Designing an antibody Fv against a NikR nickel-binding C-terminal domain

The target is the transcription factor NikR nickel binding C-terminal domain-containing protein of Terriglobus albidus: MRYEVQLELEDHHRMLSRVLQALEHAQAIVEHLTLDRRAGRLHCCLIAQVDSQRRARMESLLWKIHSVVRLSVYASPSPSTGCGRIP

The starting Fv is: VH: EVQLVESGGGLVQPGGSLRLSCAASGFTLSDYFMHWVRQAPGKGLEWVASIFSFDGDKYYADSVKGRFTISADTSKNTAYLQMNSLRAEDTAVYYCARGGGIYPGEYWGQGTLVTVSS VL: DIQMTQSPSSLSASVGDRVTITCRASQSINWLLAWYQQKPGKAPKLLIYSADTLQSGVPSRFSGSRSGTDFTLTISSLQPEDFATYYCQQVRNTPTTFGQGTKVEIK

Predicted starting complex, target first:
């Protein structure tokens, strides 16, 4: 199952690495990643493929990251249009 | 169907011990944060403890550190709160909750009453 | 520890009224705030998480907003089933803390 993950974090050392580690721990495959740095915030949108049974574990592992400010996860019905991509 | 059922509440003297159970069904407990939240009679909500049993992470309110232990048995899909050295101020209804991440979620048990009284 | 100051502690309103409840955090909690509804003898129910995101199955008359460390729950048109006690909770830091509650009563 494919999911769009929208994540906002406080921008500290190694934050992208921690996001990717959480996704690997959840056995999620990152198909697409956009990253935007603004005003001490890291805005991360990614398309992750993970078994639907493991979606909740993926969300829990992402929420464990101390600097997370917001997290939203949506089912991604289109493989070519996620994270504000224009086909 | 997601359900949470608390048990193990009752009357106990100060300095005594109780173990609360939260039996979960309809989901795999180790995939979620599980929380204990208590409410003294006529009072507001107070967070007590949380566990993410996938990683074994545990978190406690300062008022219960060293006295309470949160745990889980994934083979029984059940979370526990071991309460030792109980005090009158621990008197409350104790709820377990499954969080959406770090939030206590839309799934709560009915609560179990703990009364600590001499 | 982060303290949550909730106001008012109680209010009376009529069906159809717009109701506003506020929480103020003693320090920044970013967007990491939830709102709960609790009726007598029942467990709390999550209404809003991340300050402004409606939980699935919650009516759209409920909304949340943030201005700095001030957070607002709004009920746009109060219904008979909305008479309850409401709590905010910050989840930025452990210990995670609740406001003291706001009782919404029928006028």

Heavy and light chain residues carry the prefixes H: and L: and are numbered sequentially along each chain; residues without a prefix belong to the target. The heavy chain sits on a helical face bearing A56, R57, S60, L61, W63 and K64, with H25 alongside. The light chain reaches W63 and the strand residues E10, R41, V69 and R70.

All structures and effects on binding are computed, not measured. Each variant is built on and compared with the working design, the best one so far, which is initially the starting Fv.

With H:F52→Q + L:N30→K, predicted affinity falls sharply. The variant has no reliable pose, so only the old contacts offer clues. H:F52 lies against S60, L61 and K64, while L:N30 touches V69 and hydrogen bonds to E10 and R41. Glutamine gives up a broad nonpolar face, and lysine would bring positive charge near R41; either could be responsible.

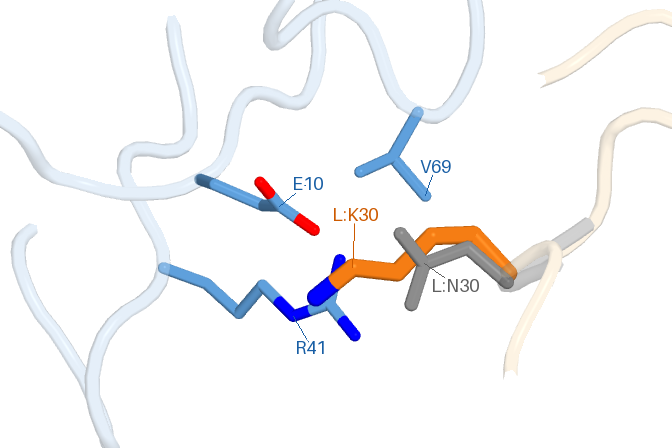
L:N30→K near E10, R41 and V69, with the variant laid onto the earlier pose, the old side chain in gray, the new one in orange and target residues in blue. Here and below, any dashes link polar atoms that lie close in one sampled model; the text follows the consensus of the predictions, so the two can differ.

H:F54→I + L:L32→Y scores far below the working design. Isoleucine keeps the phenylalanine's contacts with R57 and L61 but misses H25. The tyrosine trades leucine's contact with W63 for E10, S67 and V68, stays on V69 and hydrogen bonds to the backbone of H66 to V68. Elsewhere H:F33 leaves S60, H:I102 leaves W63 and L:N30 loses its bond to R41, suggesting that the new contacts come at the cost of the wider fit.

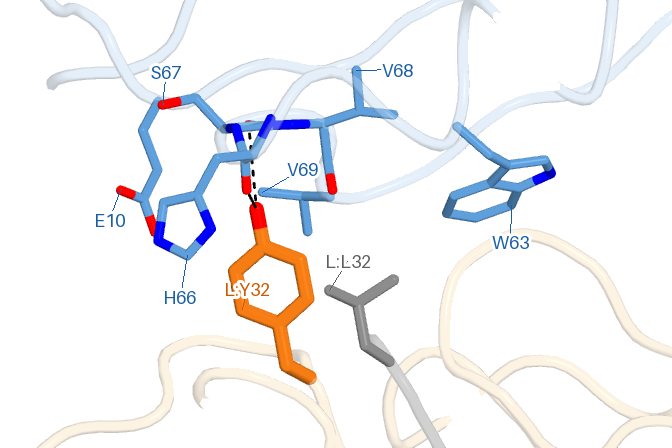
L:L32→Y with target residues E10, W63 and H66 to V69.

For H:F33→S + L:R92→S, the predicted effect is strongly negative. No dependable pose emerges. Serine is probably too short to replace either the H:F33 ring on S60 and K64 or the salt bridge from L:R92 to E10, though the two costs cannot be separated.

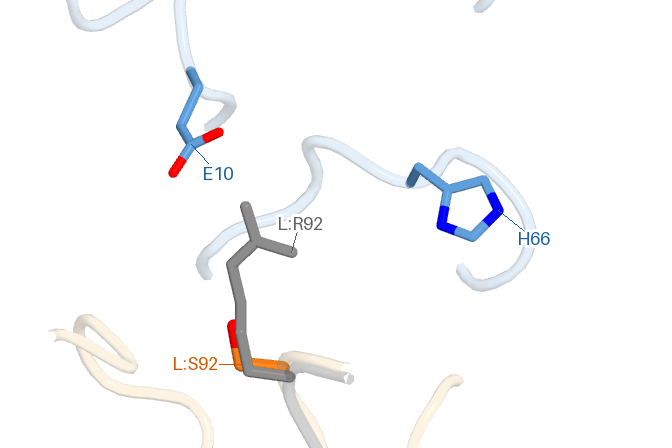
L:R92→S near E10 and H66, with the variant superposed on the earlier pose.

H:F52→Q + H:I102→L brings a large decrease in predicted affinity. Again the Fv cannot be placed with confidence. H:I102 rests on W63, and leucine is a fairly conservative replacement. Since both variants carrying H:Q52 fare badly, loss of the ring over S60, L61 and K64 is the likelier cause.

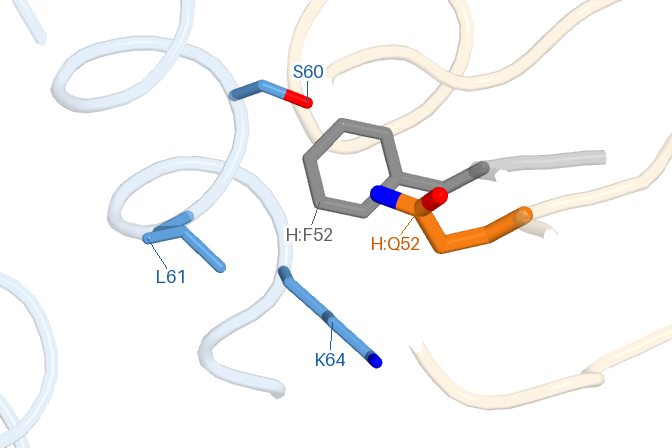
H:F52→Q beside S60, L61 and K64.

Predicted affinity drops steeply with H:F54→L + L:S50→R. The binding mode is uncertain. Leucine removes the ring that meets H25, R57 and L61, as isoleucine did. L:S50 only grazes W63 and R70, and an arginine there could crowd them or repel R70.

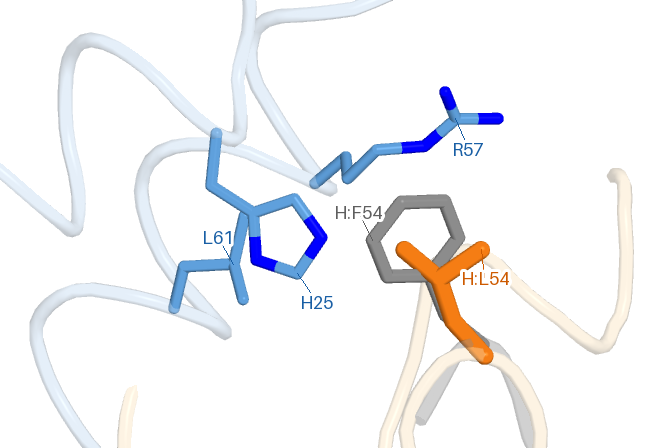
H:F54→L near H25, R57 and L61, with the variant overlaid on the earlier pose.

With H:I102→P + L:T53→R, predicted affinity rises, and this variant becomes the working design. Proline keeps the contact with W63 and may stiffen CDR-H3. Whereas L:T53 hardly reaches R70, the arginine lies against it and hydrogen bonds to S72. Arginines can stack despite their like charges, and the salt bridge from L:D52 to R70 may ease the repulsion. H:F54 loses H25, and neither mutation can be credited alone.

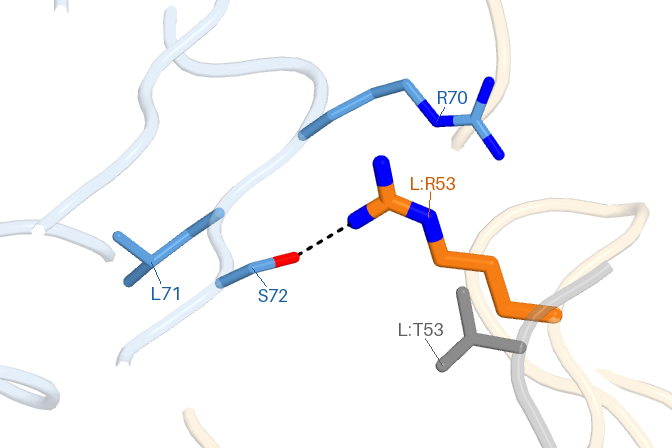
L:T53→R alongside R70, L71 and S72.

H:D55→E + L:L32→D leaves predicted affinity about the same and is not kept. The longer glutamate retains the K64 salt bridge, reaches L61 and hydrogen bonds to H25, while the aspartate largely gives up leucine's packing on W63 and V69. New hydrogen bonds form to R70 and the backbones of L71 and H66, but H:Y103 leaves W63 and L:N30 loses its bond to E10. Gains and losses may cancel.

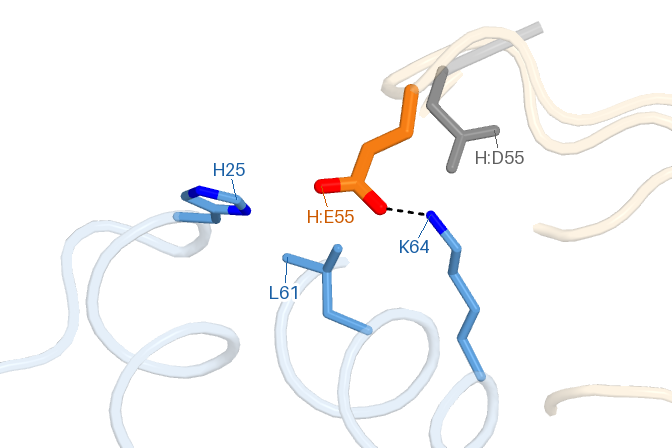
H:D55→E with H25, L61 and K64.

H:F33→V + L:D52→G scores well below the working design, a large loss. Valine only brushes S60 and misses K64, and glycine abolishes the salt bridge to R70, probably leaving L:R53 and R70 without a countercharge. The fit also shifts: despite some new contacts, H:D31 loses its packing on R57 and its bond to S60, and H:F52 leaves L61.

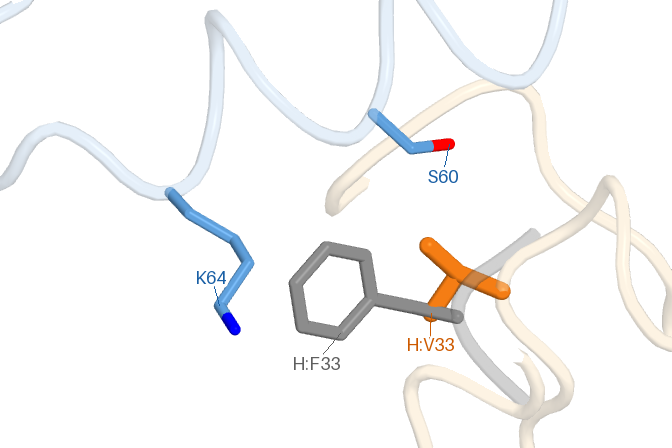
H:F33→V next to S60 and K64.

The predicted effect of H:G100→L + H:E106→T is positive, and both mutations join the working design. Position H:100 only skims W63 before and after, and H:106 makes no lasting target contact. H:D55 and H:D57 now pack against K64 as well as pairing with its charge, while L:L32 leaves W63. Direct contacts do not explain the gain, which may come from the shape of CDR-H3.

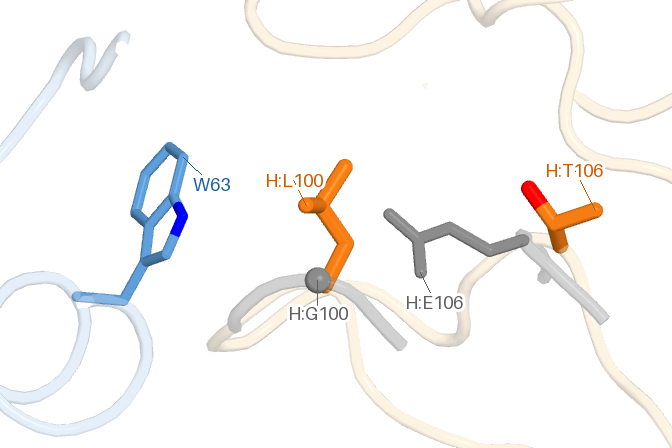
H:G100→L + H:E106→T, shown with W63.

Predicted affinity decreases with H:G101→A + L:T96→S. Alanine, like glycine, scarcely meets W63, and neither residue at L:96 holds a target contact. L:L32 even regains W63, and L:R92 bonds to the H66 backbone, so the contacts do not account for the loss. The loop may need glycine's backbone freedom.

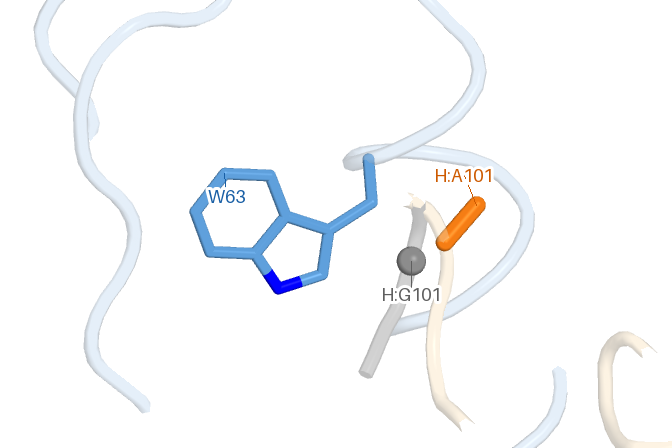
H:G101→A near W63.

H:F54→Y + H:G101→A scores below the working design. Tyrosine preserves the packing on R57 and L61 and adds a hydrogen bond to the H25 backbone. Alanine only brushes S60 and W63, and H:D55 stops packing on K64, although the light chain gains contacts with W63, H66 and R70. H:A101 is shared with the previous variant, which makes it the main suspect.

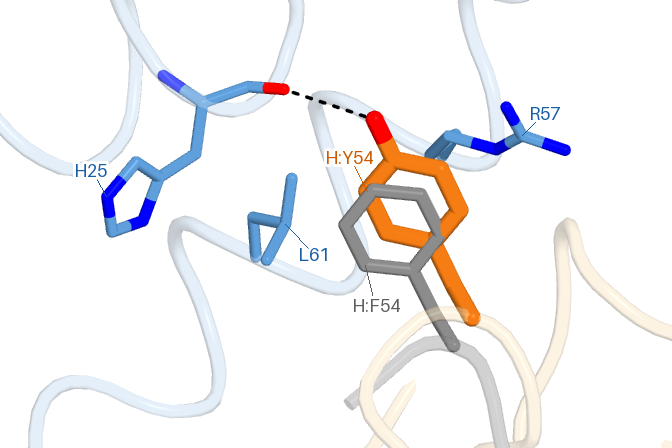
H:F54→Y amid H25, R57 and L61.

For H:F54→Y + H:K58→T, predicted affinity is essentially unchanged, and the working design stands. Tyrosine covers R57 and L61 as phenylalanine does, here without the bond to H25, and H:58 stays off the target. H:D55 again loses its packing on K64. The added hydroxyl appears tolerated but brings no evident benefit.

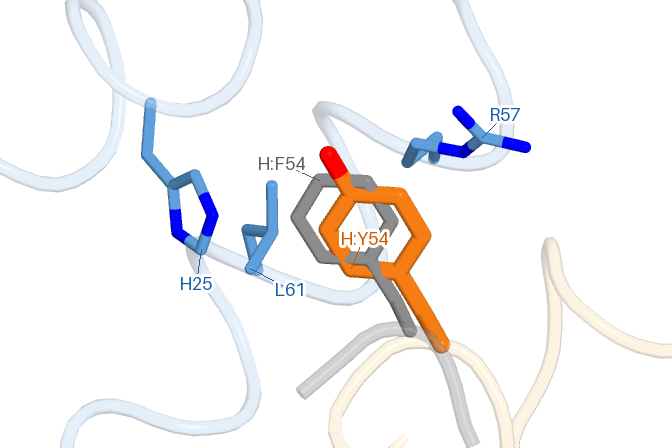
H:F54→Y with H25, R57 and L61.

With H:F54→Y + H:P104→Q, predicted affinity falls. The tyrosine still lies on R57 and L61, and neither residue at H:104 steadily touches the target. L:W31 gains contact with V69, but H:D55 loses its packing on K64 and H:Y103 comes off W63. The proline may be what holds its neighbor H:Y103 in place.

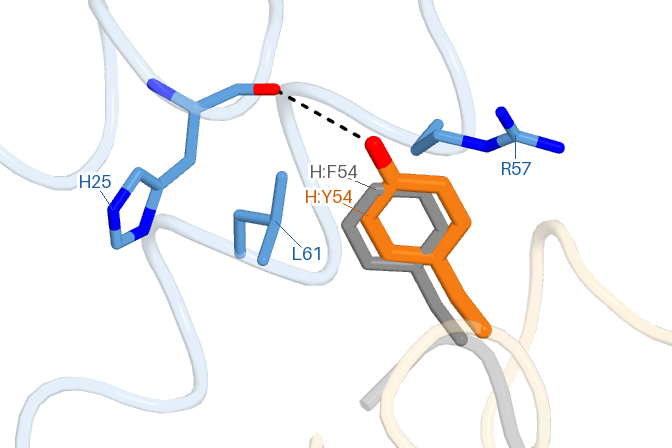
H:F54→Y beside H25, R57 and L61.

H:P102→F + L:L32→V has a negative predicted effect. Phenylalanine loses proline's contact with W63 and only grazes K64, while the shorter valine no longer reaches V69. H:F54 picks up H25 and L:W31 picks up V69, but H:D55 stops packing on K64. A larger hydrophobic side chain does not guarantee more contact, and either mutation could explain the decrease.

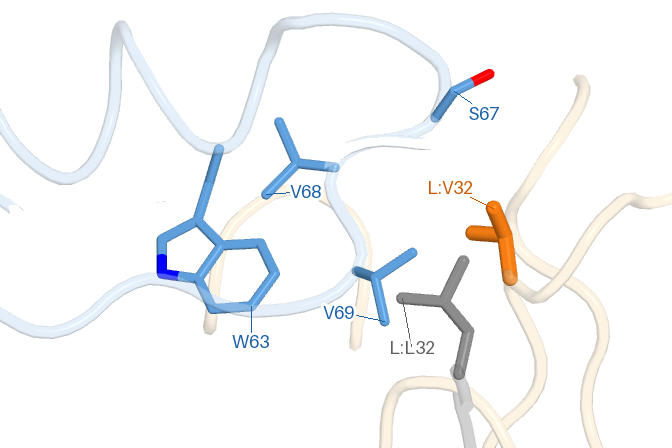
L:L32→V near W63, S67, V68 and V69.

H:F54→Y + H:L100→S scores about level with the working design and is not carried forward. The ring stays on R57 and L61, and serine touches W63 as lightly as leucine. L:L32 returns to W63 and L:S50 bonds to R70, while H:D57 loses its packing on K64. This suggests that the earlier gain does not require leucine specifically at H:100.

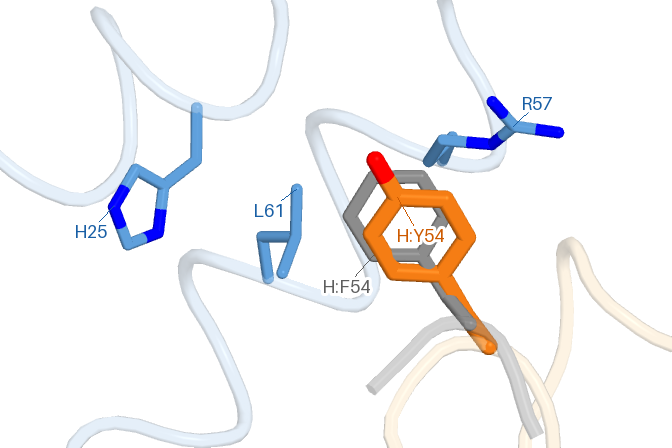
H:F54→Y against the site formed by H25, R57 and L61.

H:Y32→F + H:D55→F makes little difference to predicted affinity, so the working design stays. H:F32 rests on A56 as tyrosine did, implying that the hydroxyl is dispensable. H:F55 exchanges the K64 salt bridge for packing on H25, L61 and K64. Nonpolar contact may make up for the lost charge, with H:D57 still there to pair with K64.

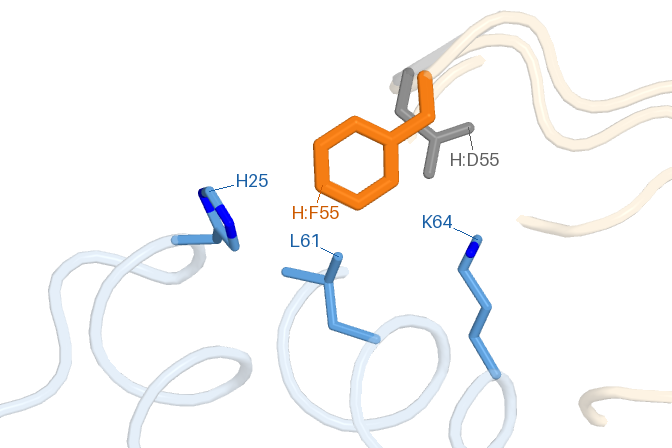
H:D55→F with H25, L61 and K64.

The best design overall carries H:G100→L + H:I102→P + H:E106→T + L:T53→R. Its predicted affinity is above that of the starting Fv, and its interface is modelled with confidence. Its sequence is: VH: EVQLVESGGGLVQPGGSLRLSCAASGFTLSDYFMHWVRQAPGKGLEWVASIFSFDGDKYYADSVKGRFTISADTSKNTAYLQMNSLRAEDTAVYYCARGLGPYPGTYWGQGTLVTVSS VL: DIQMTQSPSSLSASVGDRVTITCRASQSINWLLAWYQQKPGKAPKLLIYSADRLQSGVPSRFSGSRSGTDFTLTISSLQPEDFATYYCQQVRNTPTTFGQGTKVEIK

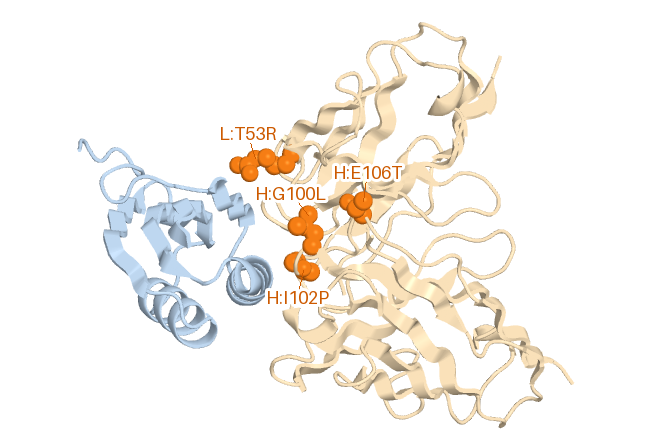
The final complex, with the target in pale blue, the Fv in pale orange and the side chains that differ from the start as orange spheres.

On the helical face, the predictions favor aromatic rings: phenylalanine at H:33 and H:52 over S60 and K64, and phenylalanine or tyrosine at H:54 over R57 and L61. Every variant that removes one of these rings scores far lower, though always with a second mutation. Acidic residues meet the basic ones, H:D31 at R57 and H:D55 and H:D57 at K64, with H:55 apparently also accepting glutamate or phenylalanine. W63 is served by a compact proline at H:102 and by H:Y103, in a loop that seems to prefer H:G101 and H:P104 left intact.

On the strands, the predictions favor arginine at L:53, reaching R70 and S72, with L:D52 as a countercharge. The best design also keeps L:N30 bonded to E10 and R41, L:R92 paired with E10, L:W31 on R70 and L:L32 on V69. The changes to avoid are stripping the aromatic rings, removing the charged partners of E10 and R70, and putting bulky rings at L:32 or H:102. Since the mutations all come in pairs, each of these preferences is an inference.